Mutating a nanobody against the ribonuclease P protein component

The target is the ribonuclease P protein component from Actinomycetes: MLPSENRLRRRDDFGTAVRRGRRAGRPHLVVHLSSGNDPHPAAETPLPPRAGFVVSKAVGNAVTRNRVKRRLRHLVRDRLSGLPPGSLVVVRALPGADGATYDQLARDLDAALERLLGGVRP

The binder starts as this nanobody, numbered sequentially along its chain: QVQLVESGGGLVQPGGSLRLSCAASGFTSDLYSYNWVRQPPGKGLEWVSDILVVNNSTTYVDSVEGRFTIIRDNDKKMVYLQMTSLKTEDTAVYYCAKDDFSEPDSYKYHEGQGTQVTVSS

The predicted pose of the binder on its target:
């Protein structure tokens, strides 16, 4: 479970991560990442990284979608310290994510984050 | 109502090319993507590529990057997948799909019937 300060809740922030962020696609998930440099009230310090999750009905029934979402939350939680302050992350589970092992999802997430955090925008 | 109709599949030799077409209708907000997803024989679904409508940015799975190109023509309401340098492992049913994430808790996903691509000698 993500701590509440690390949950992406606002629709505007969700839109920012998708519209202004960079993204990387992997076999089971797509990661959208924004640095979180959007205008905010003056004097506010950068917020902690926040993450949101999209698991479409194509992944499976409600039980399956909740399992996939829970796995992705756990994986992202363990990686929050590697995200820049103010980051907005949206992880989108793709069709077929329900057939992936936890380790496959972890490798996909790590590969996506490595591309997004370690490289210059392509 | 959203409808997606794929066409353009067929039998092709390794190293060959195909262009898949998807007639796409229906509009929502700008927070959606068109996707190509494939299902190889006896395997699960594999995401291939998407194009994000808001800015036309594209992404690809590593195994097809540099070989496949996703293209959107909004005036004709078409999405294409231009495939080149095809390999036998690209053999699959290819689906065009719309992934609408305008509402974080109310995801909508639509896919077509699929079109078969077979890469063999």
């Amino acid at each position: 479970m993500l701590p509440s300060e690390n949950r992406l809740r606002r629709r505007d922030d969700f839109g920012t991560a998708v519209r202004r962020g960079r993204r990387a696609g992997r076999p089971h998930l797509v990661v959208h990442l924004s640095s979180g440099n959007d205008p905010h009230p003056a004097a506010e310090t950068p917020l902690p990284p926040r993450a949101g999750f999209v698991v479409s009905k194509a992944v499976g029934n409600a039980v399956t979608r909740n399992r996939v979402k829970r796995r992705l939350r756990h994986l992202v939680r363990d990686r929050l310290s590697g995200l820049p302050p103010g980051s907005l992350v949206v992880v989108r589970a793709l069709p077929g994510a329900d057939g992936a092992t936890y380790d496959q999802l972890a490798r996909d997430l790590d590969a996506a984050l490595e591309r997004l955090l370690g490289g210059v925008r392509p | 109502q959203v409808q997606l109709v794929e066409s353009g599949g067929g039998l092709v030799q390794p190293g060959g090319s195909l262009r898949l077409s998807c007639a796409a209708s229906g509009f929502t907000s700008d927070l959606y993507s068109y996707n190509w997803v494939r299902q190889p024989p006896g395997k699960g679904l594999e995401w291939v590529s998407d194009i994000l409508v808001v800015n036309n940015s594209t992404t690809y799975v590593d195994s097809v990057e540099g070989r496949f190109t996703i293209i959107r023509d909004n005036d004709k309401k078409m999405v294409y997948l231009q495939m080149t340098s095809l390999k036998t492992e690209d053999t699959a049913v290819y689906y065009c799909a719309k992934d609408d994430f305008s509402e974080p808790d109310s995801y909508k996903y639509h896919e077509g019937q699929g079109t078969q691509v077979t890469v063999s000698s």

All structures and effects on binding described here are computed predictions, and none has been measured.

The first mutant carries Y107->E in the binder, and it is predicted to bind better than the starting sequence. The tyrosine lies against target V54, V55 and S56. The glutamate instead forms a salt bridge with target R65 and rests against target K57, with which it shares a backbone-to-backbone hydrogen bond. An acid probably suits this basic patch better than an aromatic ring does. The mutant becomes the parent sequence, the design on which further mutations are made.

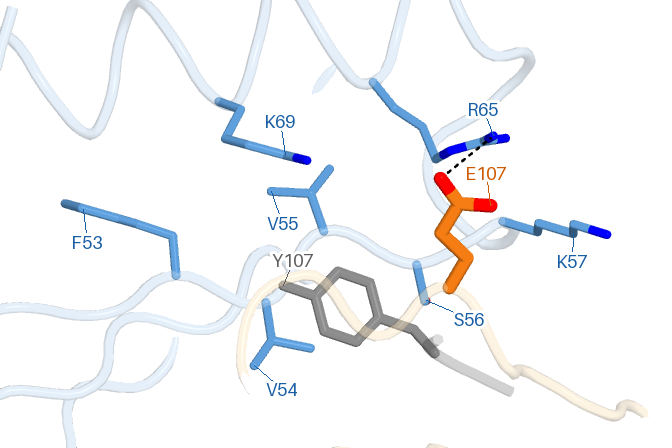
Binder mutation Y107->E, with the old side chain in gray, the new one in orange, and target residues including V55, S56, K57 and R65 in blue. Dashes in these pictures mark polar contacts in a single prediction; a bond that most other predictions lack is treated as absent in the text.

Combining L52->S with D105->Y makes the modelled interaction far weaker. In the parent sequence, binder L52 sits against target V18 and R23, while binder D105 pairs with target K69 and hydrogen-bonds through its backbone to that of target F53. The mutant cannot be placed reliably on the target, so its contacts are unknown. Loss of the hydrophobic contact, the charge pair or both could be responsible. Neither mutation is kept.

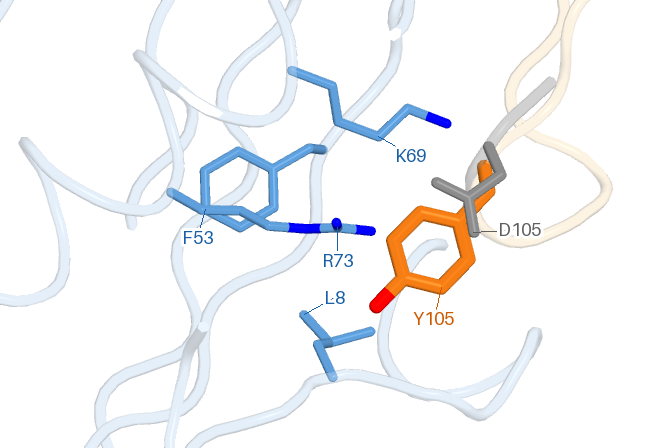
Binder mutation D105->Y beside target L8, F53, K69 and R73.

The Y32->G mutant outperforms the parent sequence in silico. Neither tyrosine nor glycine makes a lasting contact with the target here, so the contacts do not explain the gain. Removing the ring may let the binder's first antigen-binding loop settle differently, but that is conjecture. G32 joins E107 in the parent sequence.

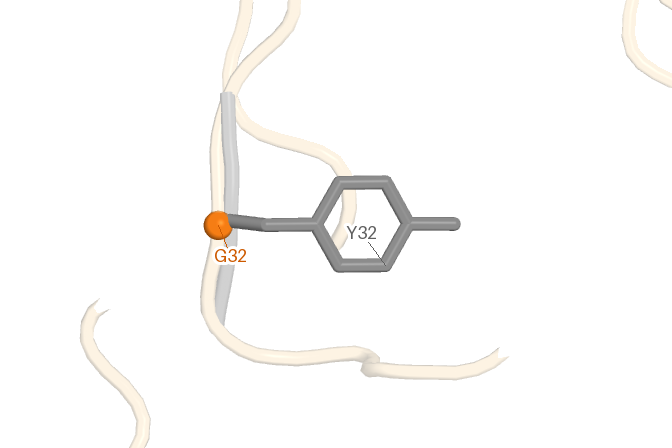
Binder mutation Y32->G, with no target residue near enough to draw.

With Y109->S, the binder is predicted to bind worse. The tyrosine leans on target A58, whereas the short serine only grazes target S56, K57 and A58. Elsewhere, binder L52 loses contact with target V18, although binder L31 reaches target G15 and binder E107 gains a salt bridge to target K69. These gains apparently do not make up for the lost packing, and Y109 stays.

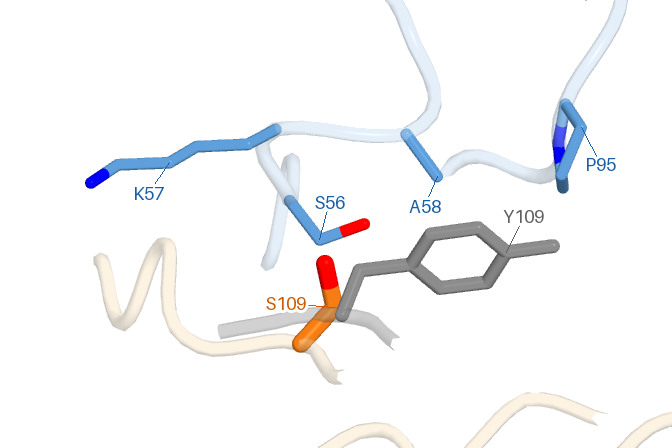
Binder mutation Y109->S with target S56, K57, A58 and P95.

The pair S33->L and S102->M is predicted to be severely damaging. Binder S33 ordinarily hydrogen-bonds to target R92, and the backbone of binder S102 to target R11. No dependable bound arrangement emerges for the mutant. Larger, nonpolar side chains may fit poorly beside these arginines, but this mutant cannot separate the two effects. Both serines are retained.

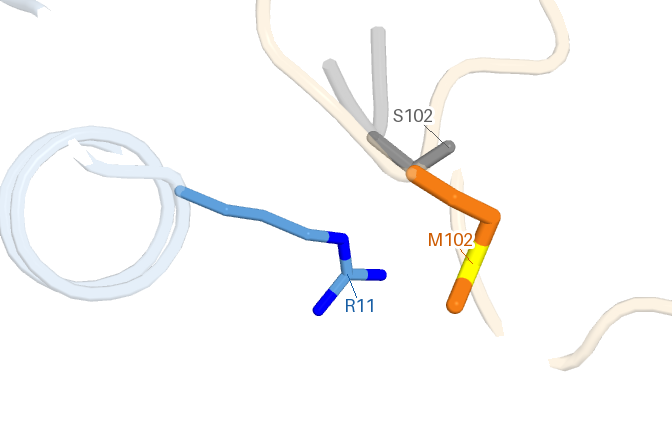
Binder mutation S102->M near target R11, with the mutant laid onto the pose of the parent sequence.

Making N56->G and D100->E together leaves predicted binding essentially unchanged. Neither binder position holds a steady contact with the target, before or after mutation, which is consistent with the pair being tolerated. With no clear advantage, the mutant does not replace the parent sequence.

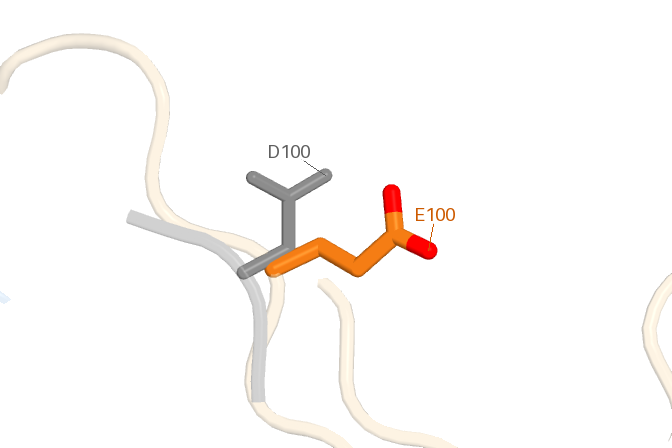
Binder mutation D100->E, with no target residue within drawing distance.

The modelled interaction gets weaker with S57->W. Binder S57 makes a backbone hydrogen bond to target R23 and also bonds to it through its hydroxyl. Tryptophan keeps the backbone bond and lies against the arginine, but the side-chain bond disappears. Aromatic rings often pair well with arginine, yet here the small polar group seems to be worth more. The parent sequence keeps S57.

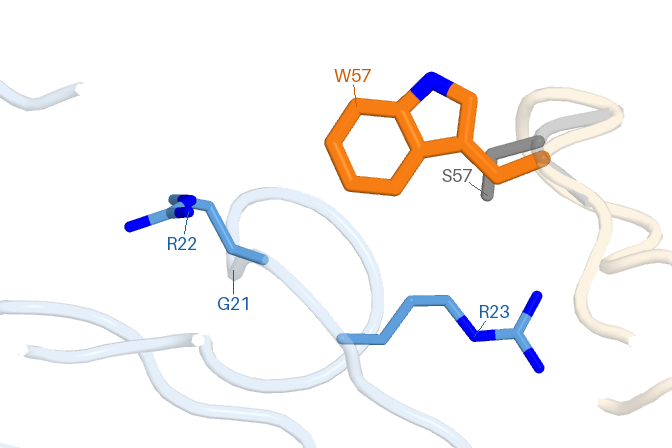
Binder mutation S57->W alongside target G21, R22 and R23.

A mutant bearing S57->Y and E103->S underperforms in silico by a wide margin. In the parent sequence, binder S57 is hydrogen-bonded to target R23, while binder E103 only brushes target F14. The mutant's placement is too uncertain to assign contacts. A ring at position 57 may be unfavorable, as tryptophan suggests, and removing an acid may lessen attraction to this basic target, but the share of each is unknown. Both mutations are dropped.

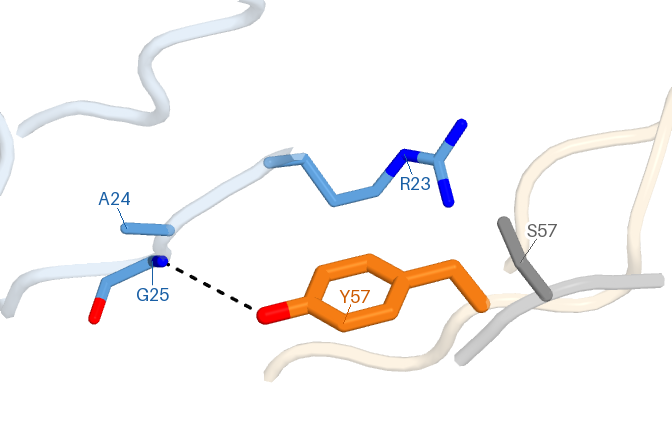
Binder mutation S57->Y next to target R23, A24 and G25.

The neighboring mutations T58->Q and T59->Y are predicted to be tolerated, with little change either way. Binder residue 58 only skims target R23 in both forms. At binder position 59, threonine touches target R23, whereas tyrosine extends along target R23, A24 and G25 and hydrogen-bonds to the G25 backbone and to target R115. Binder Y109 also picks up target K57. The added contacts bring no clear predicted benefit, a reminder that a larger interface need not be a better one. The parent sequence stands.

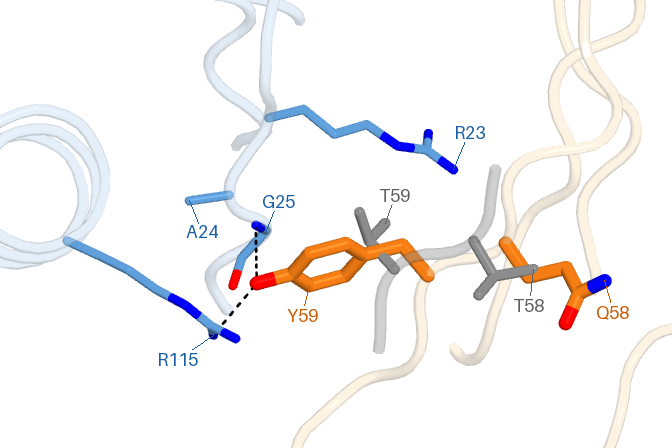
Binder mutations T58->Q and T59->Y with target R23, A24, G25 and R115.

The P104->D mutant is predicted to bind worse. The proline ring rests on target F14, and aspartate finds no stable partner in its place. Binder E107 also loses its backbone bond to target K57 and its packing against target R65, while binder L31 trades target R19 for G15. Even on a basic target, an acid appears to be a poor replacement for a ring that faces a hydrophobic residue. The mutation is discarded.

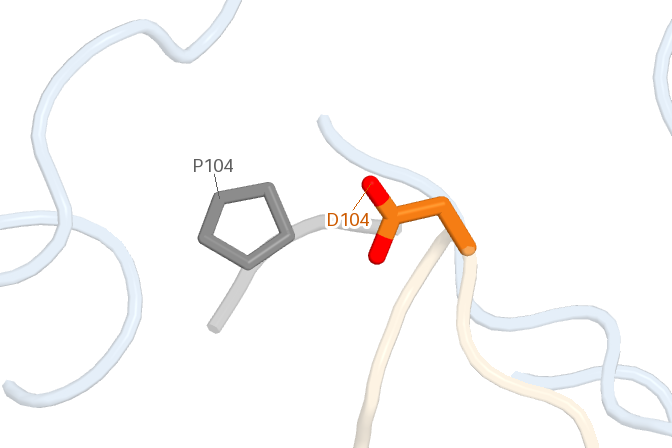
Binder mutation P104->D, with the old binder laid onto the new pose and no target residue close enough to draw.

E107->H gives a mutant that underperforms the parent sequence in silico. Histidine contacts target V55 and S56 and hydrogen-bonds to the S56 backbone, but it gives up the salt bridge to target R65 and the backbone bond to target K57. Its contacts resemble those of the original tyrosine. Both rings fare worse than glutamate, which supports the inference that negative charge is useful here. E107 remains.

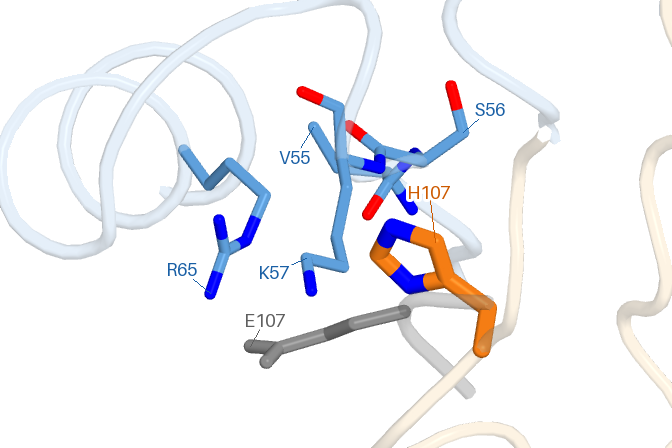
Binder mutation E107->H among target V55, S56, K57 and R65.

The mutation P104->V is predicted to be damaging. Valine loses the contact with target F14 and makes only a glancing one with target K69. Binder D62 and D99 lose their salt bridges to target R26 and R92, respectively, and binder L45 leaves target P95. New contacts, including a hydrogen bond from binder D99 to target S56, do not appear to compensate. Since an acidic and a hydrophobic replacement both fall short, proline's shape or backbone rigidity probably matters, and P104 is kept.

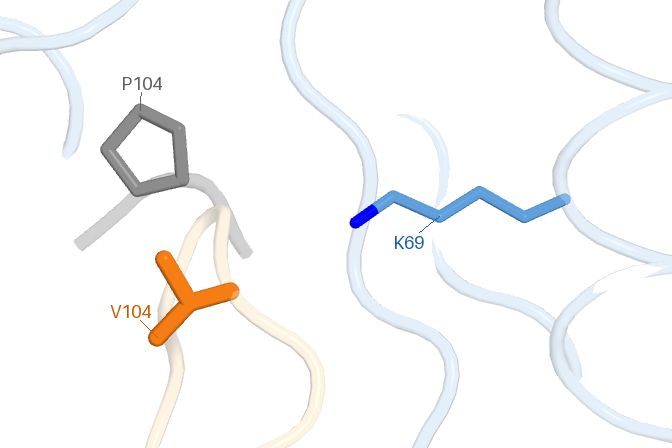
Binder mutation P104->V near target K69, with the old binder laid onto the new pose.

With S33->Y alone, the modelled interaction becomes much weaker. The serine's hydrogen bond to target R92 gives way to a ring lying against that arginine. Target R92 gains a hydrogen bond from binder N35 but loses its contact with binder F101. The bulky side chain probably disturbs the fit around R92, a reading that also agrees with the earlier mutant containing S33->L. Serine stays at this position.

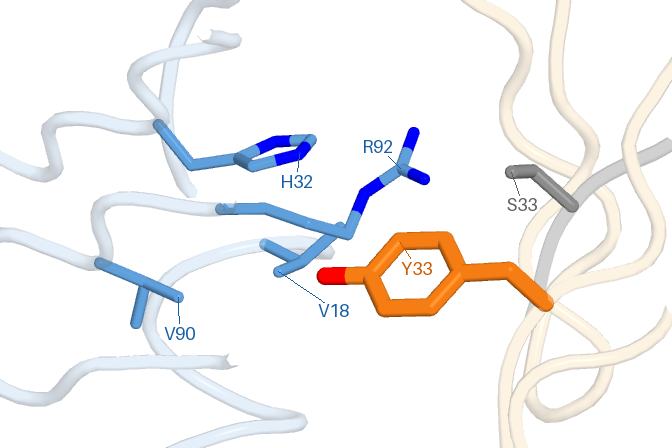
Binder mutation S33->Y with target V18, H32, V90 and R92.

When L31->I is paired with D50->T, the binder is predicted to bind far worse. Binder L31 normally nestles against target V18 and R19, and binder D50 forms salt bridges with target R23 and R92. The mutant yields no trustworthy complex. Removing the acid is chemically the more drastic change, but isoleucine's different branching may also contribute, and neither is tested alone. Neither is carried forward.

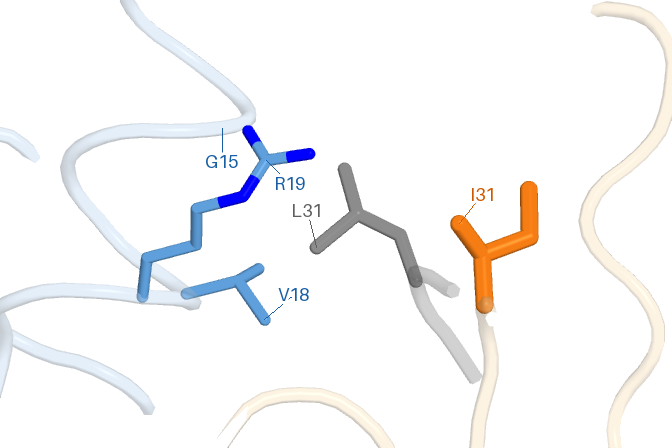
Binder mutation L31->I beside target G15, V18 and R19, with the mutant laid onto the pose of the parent sequence.

Together, S29->F and D100->E are predicted to be advantageous. Neither position engages the target steadily in either form. Binder L31 moves from target R19 to F14, and binder D30 loses its salt bridge with target R19, shifts that do not clearly explain the gain. D100->E appeared earlier in a neutral pair, which hints at a role for F29, but S29->F is never tested alone and the credit belongs to the combination. Both mutations are adopted.

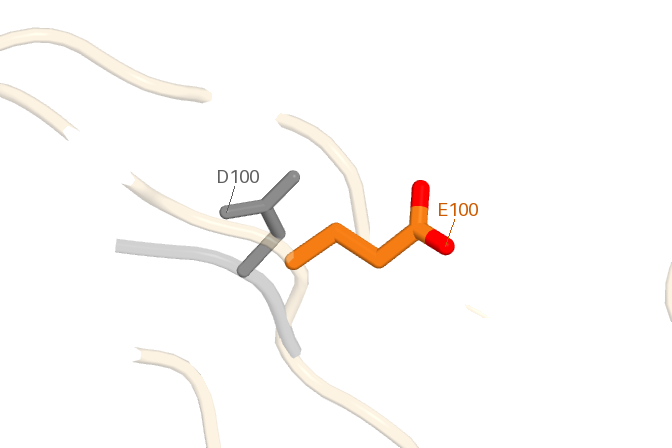
Binder mutation D100->E, with no target residue close enough to appear.

The best design overall thus carries S29->F, Y32->G, D100->E and Y107->E. It is predicted to bind far better than the starting nanobody, with moderate confidence in the modelled interface.

Its sequence is: QVQLVESGGGLVQPGGSLRLSCAASGFTFDLGSYNWVRQPPGKGLEWVSDILVVNNSTTYVDSVEGRFTIIRDNDKKMVYLQMTSLKTEDTAVYYCAKDEFSEPDSEKYHEGQGTQVTVSS

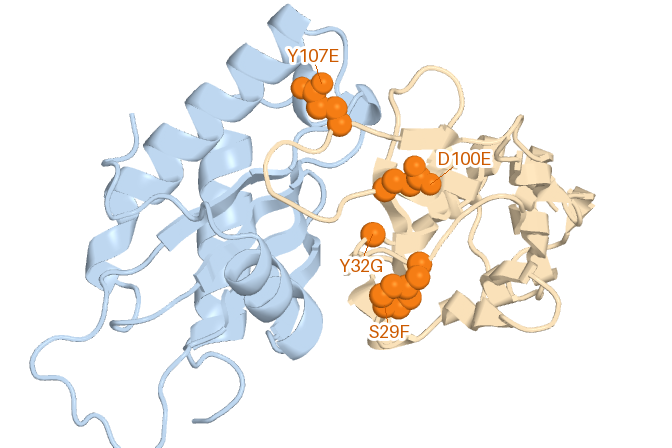
The whole final complex, with the target in pale blue, the binder in pale orange and the side chains that differ from the start as orange spheres.

For this target, the predictions favor a binder that places acids directly opposite basic residues. Binder D50 meets target R23 and R92, binder D62 meets target R26 and R115, and binder D99, D105 and E107 meet target R92, K69 and R65, respectively. Of these, only position 107 is tested by single mutations. The predictions also favor small hydrogen-bonding serines at binder positions 33 and 57, beside target R92 and R23.

Nonpolar contacts complete the modelled interface. Binder L31, L52, F101 and P104 cover the region around target F14 and V18, binder W47 lies over target G25, V30 and L94, and binder Y109 rests on target A58. Proline is preferred at 104 and tyrosine over serine at 109, while the roles of W47 and F101 are inferred from structure alone. The predictions argue against bulky residues at 33 or 57, rings at 107 and, less certainly, removal of the acids at 50 and 105. They favor preserving these contacts while exploring loop positions such as 29, 32 and 100, where mutations can improve predicted binding without steadily touching the target.